Substitutions in a nanobody against an actinomycete plasmid stabilization protein

Target, a plasmid stabilization system protein from Actinomycetes: MNYRIIWDDPAINAAARFLKDDPEGLQQVFAAVDLLAVDPRPIGTAEYGSPDLRRMHVGFYRVMYEITESTVTIMVMHLGRTG

Starting binder, a nanobody (VHH): DVQLVESGGGLVQAGGSLRVSCAASGRTESIYAMGWFRQAPGKEREFVAAINWYGDSTYYADSVKGRFTISRDSAKNTVYLQMNSLKPEDTAVYYCAAQPLGDYGTTPNEEDYKYWGQGTQVTVSS

Computed backbone of the complex, before any changes:
């Protein structure tokens, strides 16, 4: 509810590619990312060297994101898929 | 580089129904959400309804809940606002707006809607 969501260009481009063959999977990804605005460190996410640089799994997708408390933002840096 | 064109406005009697449409063109793959705002003479523009492009999430202003339904036809890049049980206070210019994927808050906020249509007049007579 408090954080703004920012998608970095590589993540936007990946989302556009995945939407072509898996729109239902991307719907789940977008829903999970939007929940980070109210719960930026949900149970089941992993840290990458700090509590602010994190990875979230949504189905076959992994979302890399960064929390910036000073600007109250979530930056989605990378979206990948196994397969 | 997204263009929005509204249609379907007009004059209708109180208690009647009207459907307005908004067609999006250009870089439509970058759109995360589309919605409707309205502005009556002498009033601030207000949120009416929104739908996100990639899910079934819909949002409505309290004043229209139960009477208005927003829907989307992704194949045609078009959103619709079905307005039922219309009241004179629904009289306004209705604007279609689009929120791009990229930088947004998760609740509908006029400032996040980057692209805007020209507006279509809806007039409800008593």

The site combines a strand, including target R4, I5 and W7, with a helical surface bearing target L19, F30 and D34. The binder's CDR3 runs along the strand, while its Y32 (CDR1) and Y54 (CDR2) meet the helical surface. Residues are numbered sequentially along each chain, without an antibody scheme.

The effect of each substitution, like every structure here, is inferred from computer modelling rather than measured. Each round alters the current lead, initially the starting binder, and is compared with it.

Round 1. How does Y32->K alter the way the binder recognises the target? Prediction: Recognition is essentially unchanged. In CDR1, tyrosine hydrogen-bonds to and rests against target D34, whereas lysine forms a salt bridge with it. One polar partner seems as good as the other, and the starting binder remains the current lead.

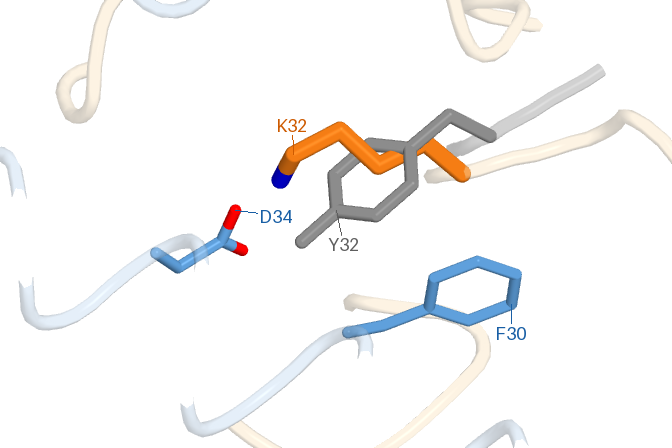
Y32->K beside target F30 and D34, with the old side chain gray, the new one orange and target residues blue. The close-ups each come from a single predicted structure, whose polar contacts are dashed; the text follows the consensus of the predictions, so the two can differ.

Round 2. Could you tell me whether S30->I with G102->T improves affinity? Prediction: Yes, greatly. In CDR1, serine had no lasting contact, but isoleucine lies against hydrophobic target I12. In CDR3, T102 only grazes the target, and the backbone hydrogen bond to target W7 passes from position 102 to L101. Binder R27 also gains a salt bridge to target D9, and binder E29 meets target I12. Neither substitution can be credited alone, and both enter the current lead.

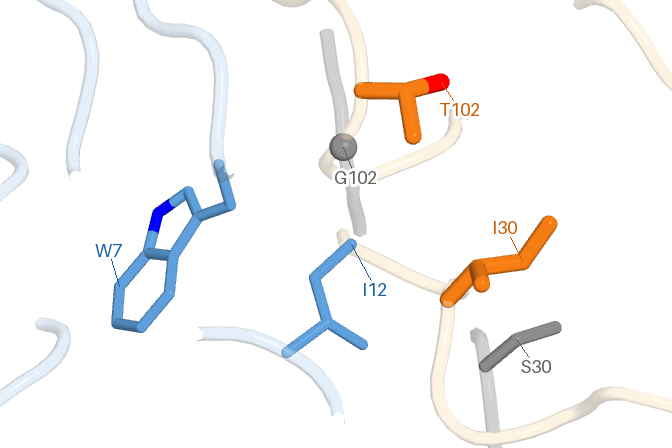
G102->T and S30->I with target W7 and I12.

Round 3. Is binding preserved, improved or reduced following I30->T and Y54->F? Prediction: Sharply reduced. In the current lead, I30 covers target I12, while Y54 lies on target L19 and F30 and bonds to Q27 through a backbone hydrogen bond. The variant has no reliable modelled placement, so either the smaller, more polar threonine or the missing tyrosine hydroxyl could be responsible.

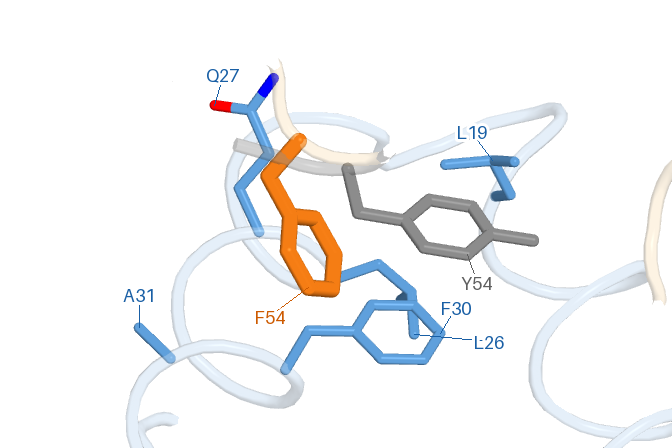
Y54->F, overlaid on the earlier design's pose, near target L19, Q27 and F30.

Round 4. So if I introduce L101->I and Y104->L, does binding go down? Prediction: Yes, steeply. These CDR3 residues normally pair with the target backbone, L101 at W7 and Y104 at I5. The leucine also fits against target W7, I12 and F30, and the tyrosine hydrogen-bonds to target W7 and D34. The variant's position is uncertain, but altered shape and the lost hydroxyl are plausible causes.

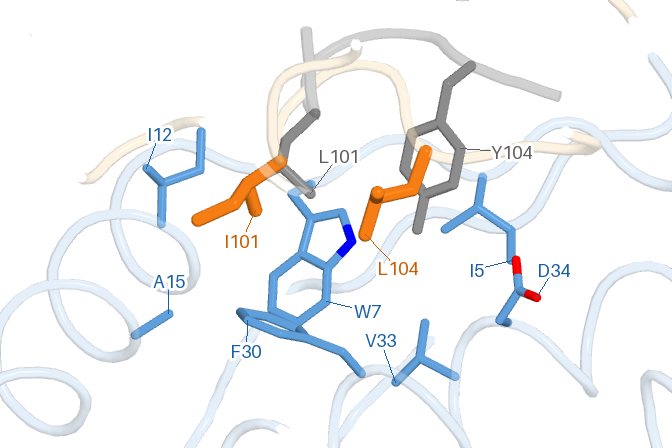
L101->I and Y104->L among target I5, W7, I12, F30 and D34.

Round 5. Consider R27->Y. Does it raise, lower or preserve binding? Prediction: It lowers it greatly. Arginine in CDR1 pairs with target D9, while uncharged tyrosine finds no stable partner. Binder I30 gains contacts, but E29 leaves target I12 and L101 loses its backbone bond to target W7, suggesting damage beyond the salt bridge.

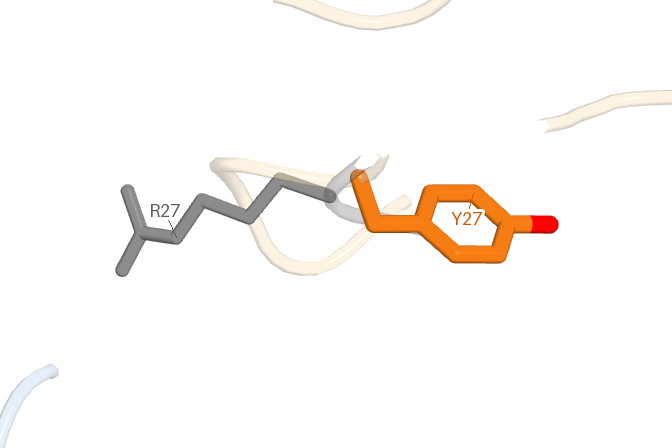
R27->Y, with the old binder overlaid on the new pose and no target residue near enough to draw.

Round 6. How does L101->Y alter recognition? Prediction: It worsens considerably. Tyrosine touches the same target W7, I12 and F30 as leucine, but the backbone bond to W7 disappears, as does binder E29's contact with target I12. The larger ring may hold CDR3 away from the strand.

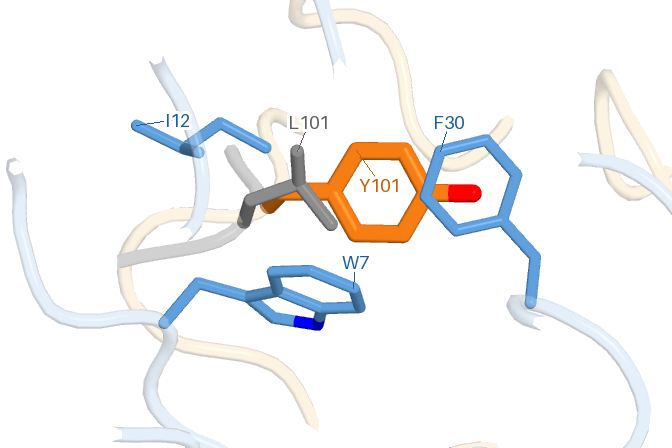
L101->Y against target W7, I12 and F30.

Round 7. Would Y54->L with D103->Q improve affinity? Prediction: No, it drops heavily. The pair removes the ring that sits on target L19 and F30 and the CDR3 charge that attracts target R4. No dependable complex emerges, and the two effects cannot be separated.

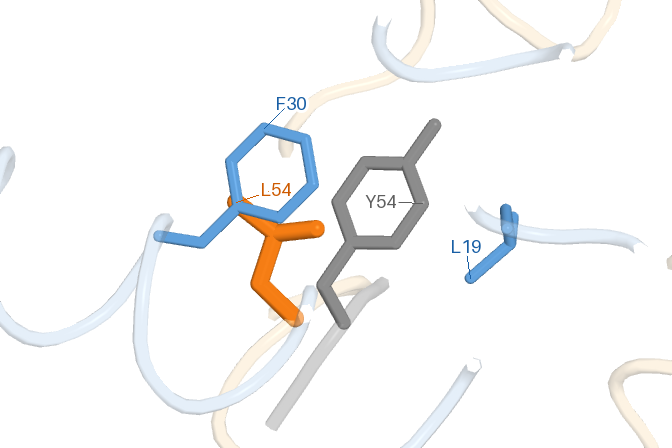
Y54->L, overlaid on the earlier design's pose, beside target L19 and F30.

Round 8. Is binding preserved, improved or reduced following G55->I? Prediction: Improved. Glycine in CDR2 made no consistent contact, whereas isoleucine settles on target F30 and A31. Covering this hydrophobic helical surface apparently outweighs the loss of binder Y54's backbone hydrogen bond to target Q27. I55 joins the current lead.

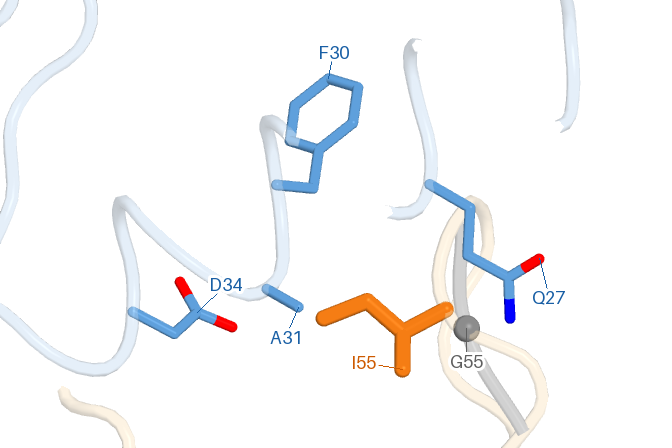
G55->I near target Q27, F30, A31 and D34.

Round 9. If I introduce Y54->H and T102->I, does binding go down? Prediction: Yes, by a wide margin. Histidine keeps tyrosine's contacts with target L19 and F30 and adds a backbone hydrogen bond to target Q27. Isoleucine, like threonine, merely brushes the strand and target I12. These contacts do not explain the drop.

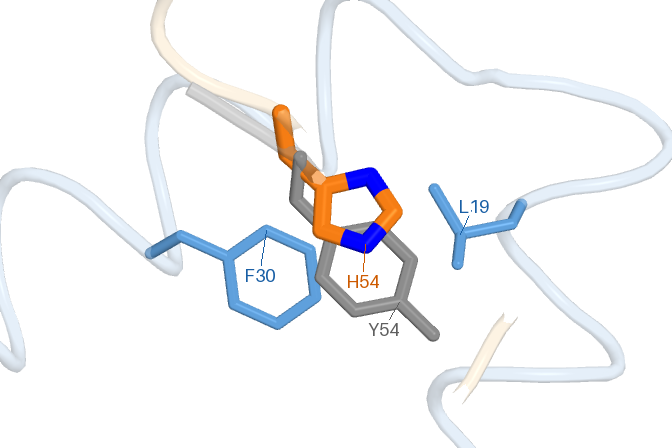
Y54->H with target L19 and F30.

Round 10. Consider Y32->K with Y104->D. Do they raise, lower or preserve binding? Prediction: They lower it drastically, leaving no trustworthy placement. Both tyrosines had hydrogen-bonded to target D34. Since Y32->K alone was neutral in the starting binder, suspicion falls on Y104->D, which strips a ring from target I5 and W7 and could put a negative charge near target D34.

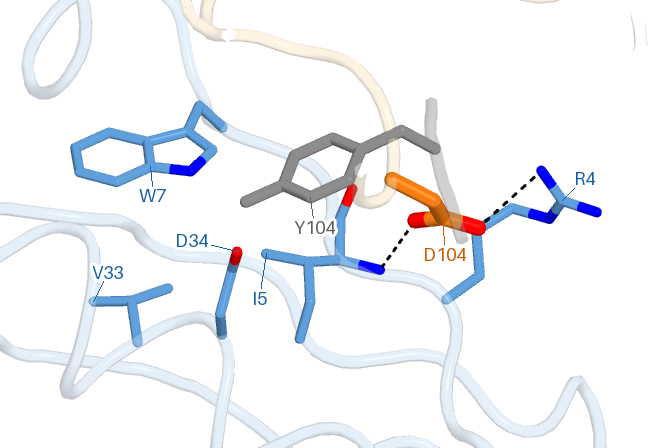
Y104->D amid target R4, I5, W7, V33 and D34.

Round 11. How does N52->K alter recognition? Prediction: It stays about the same. Asparagine in CDR2 had no regular partner, and lysine reaches target D34 to form a salt bridge. The cost of removing water from both charges may cancel the gain. The current lead stands.

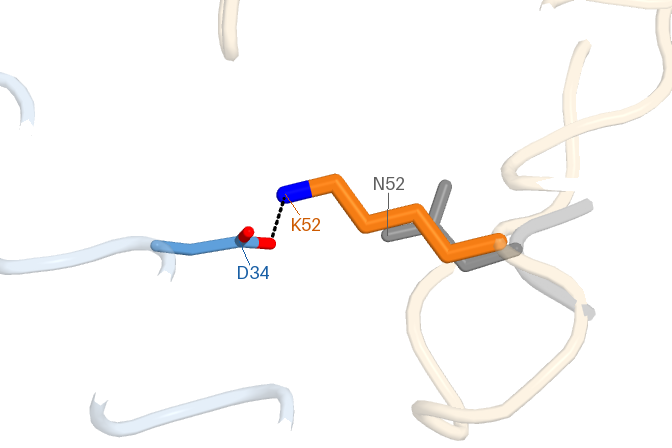
N52->K and target D34.

Round 12. Can you tell me whether E29->P, N52->K, P100->L and D103->Y together improve affinity? Prediction: Yes, they do. Y103 trades aspartate's salt bridge and backbone hydrogen bond with target R4 for packing against target R4 and I6, and K52 pairs with target D34. P29 gives up glutamate's contact with target I12, while position 100 still has no steady partner. Binder I30 spreads onto target A15, A16 and L19, although binder R27 releases target D9, and binder Y104 and T106 lose interactions with target D34. Broader nonpolar contact may explain the gain, but no single substitution can claim it. All four enter the current lead.

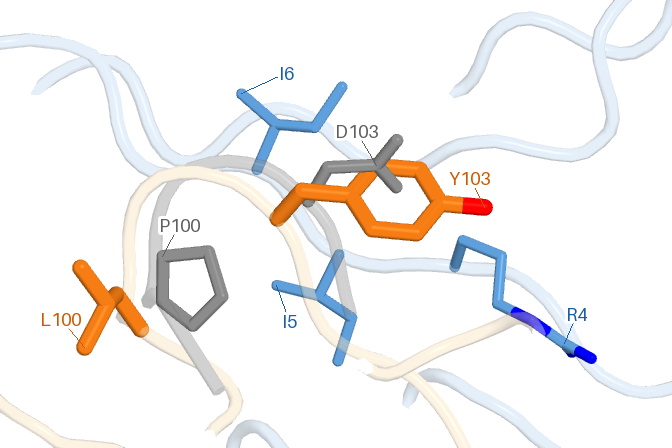
D103->Y and P100->L with target R4, I5 and I6.

Round 13. Is binding preserved, improved or reduced following L101->K? Prediction: Greatly reduced, with no convincing bound arrangement. Leucine nestles among target W7, I12 and F30, a hydrophobic setting that probably accommodates a charge poorly.

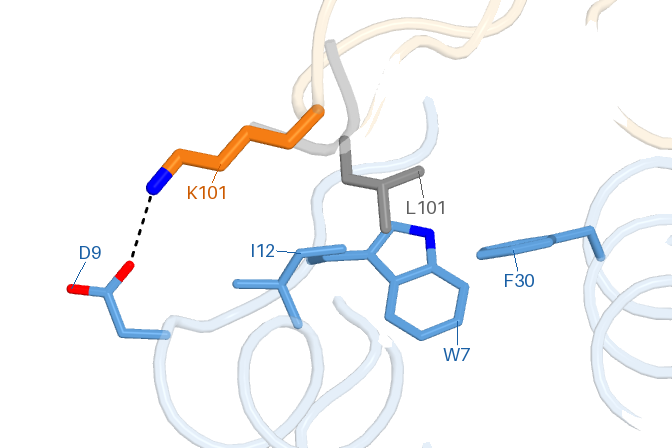
L101->K near target W7, D9, I12 and F30.

Round 14. So with Y32->L and Y54->F, does binding go down? Prediction: Yes, markedly. L32 touches target F30 but cannot make tyrosine's hydrogen bond to target D34. F54 keeps target F30 while exchanging L19 for Q27. Binder I30 also leaves target I12 and binder I55 leaves target F30, suggesting that the pair unsettles both CDR1 and CDR2.

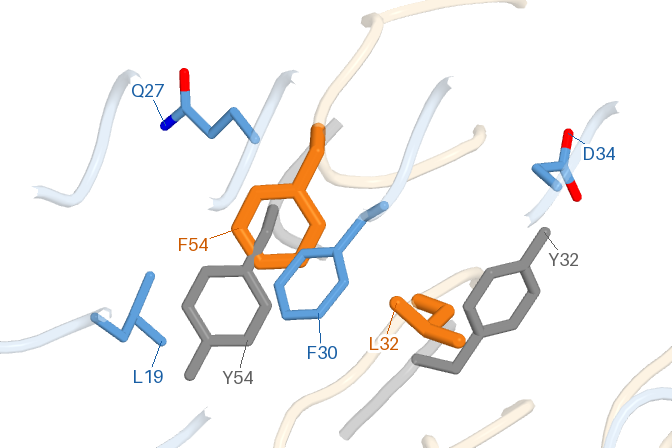
Y54->F and Y32->L with target L19, Q27, F30 and D34.

Round 15. Consider I30->F with I55->H. Do they raise, lower or preserve binding? Prediction: They lower it. The new phenylalanine retains target I12 but loses A15, A16 and L19. Histidine stays on target F30 and A31, without isoleucine's backbone hydrogen bond to target Q27. Binder R27 regains target D9, yet at least one ring seems a poorer fit than isoleucine.

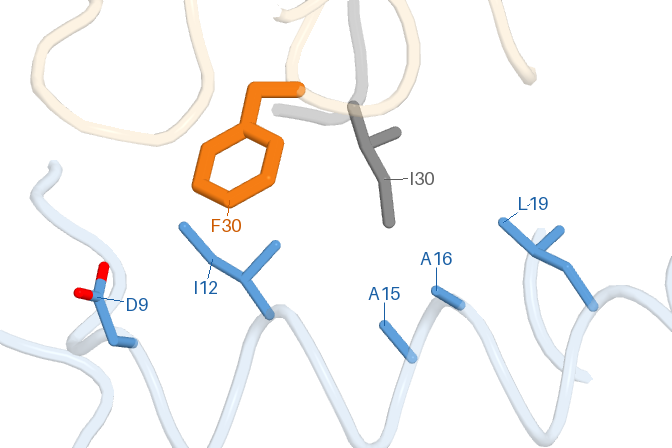
I30->F beside target D9, I12, A15, A16 and L19.

Round 16. How do I55->M, L101->I, Y103->F and G105->Q alter recognition? Prediction: It becomes much worse. M55 reaches target D34 but drops the bond to target Q27, F103 keeps tyrosine's contacts, and Q105 leans on target R4. I101 loses target F30, and its backbone bond to target W7 passes to binder T102. That shift at the core may matter, though any of the four could contribute.

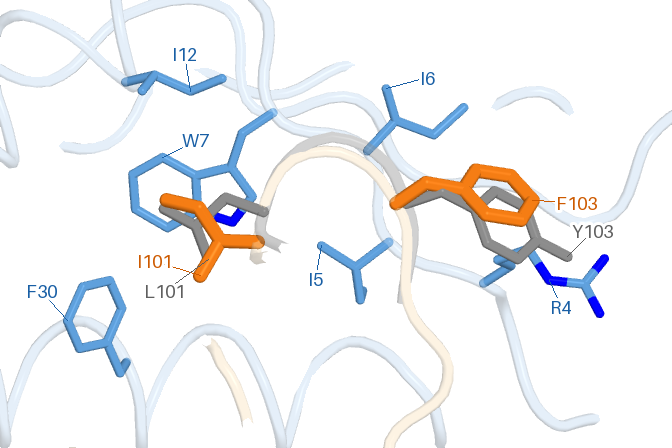
L101->I and Y103->F with target R4, I6, W7, I12 and F30.

Round 17. Would Y32->M, L101->G, G105->Y and T106->E improve affinity? Prediction: No, it falls a long way. G101 gives up leucine's packing and backbone bond, while M32 turns from target D34 to target W7 and F30. Y105 finds target D34, A37 and V38, and E106, like threonine, only skims target N2. Binder Y103 leaves target R4 and I6, so CDR3 appears to rearrange without making up the losses.

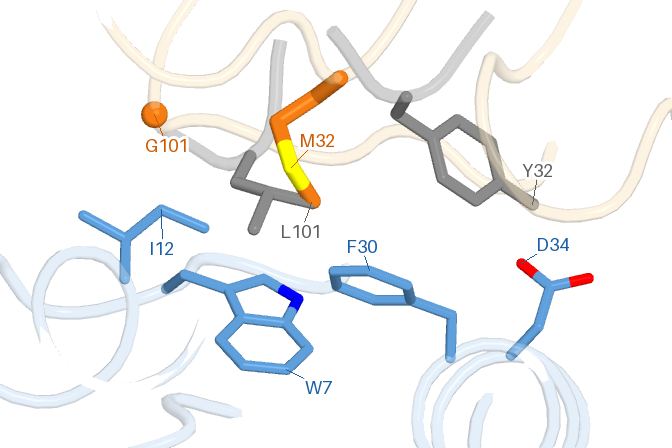
L101->G and Y32->M near target W7, I12, F30 and D34.

Round 18. Is binding preserved, improved or reduced following Y32->L, Y54->F, L101->D and G105->S? Prediction: Strongly reduced. L32 swaps target D34 for target F30, F54 stays on target L19 and F30, and neither D101 nor S105 holds a contact. Binder Y104 also loses its hydrogen bond to target W7. Aspartate seems ill suited to leucine's hydrophobic place, but the first two substitutions already did badly together in round 14.

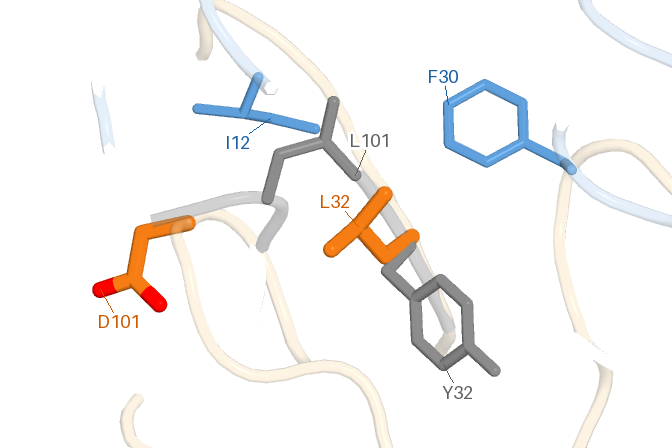
L101->D and Y32->L, with the old binder overlaid on the new pose, near target I12 and F30.

The best design overall comes from round 12 and carries E29->P, S30->I, N52->K, G55->I, P100->L, G102->T and D103->Y. Its interface is modelled with confidence, and it is predicted to bind far better than the starting binder.

Final sequence: DVQLVESGGGLVQAGGSLRVSCAASGRTPIIYAMGWFRQAPGKEREFVAAIKWYIDSTYYADSVKGRFTISRDSAKNTVYLQMNSLKPEDTAVYYCAAQLLTYYGTTPNEEDYKYWGQGTQVTVSS

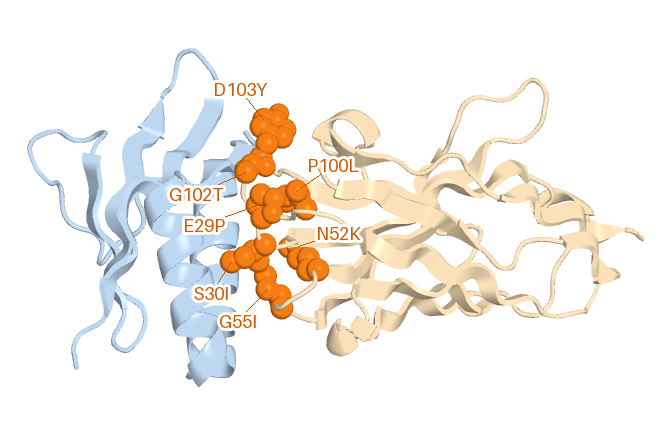
The final complex, with the target pale blue, the binder pale orange and side chains that differ from the start as orange spheres.

What does this target want from a binder? The predictions favor a CDR3 that pairs with the target backbone, through L101 at target W7 and Y104 at target I5. Leucine suits position 101, among target W7, I12 and F30, and both an aromatic and a charged replacement fare badly on their own. On the helical surface, the predictions favor branched hydrophobic side chains: binder I30 over target I12, A15, A16 and L19, and binder I55 over target F30 and A31.

Tyrosine is the safest choice at binder positions 54 and 104, although its replacements were only tested alongside other substitutions. Position 32 seems to need a polar partner for target D34, and binder Y103 and D112 together engage target R4. The predictions argue against trading away nonpolar fit or strand pairing, and against relying on an extra salt bridge to target D34, which alone brings no clear gain.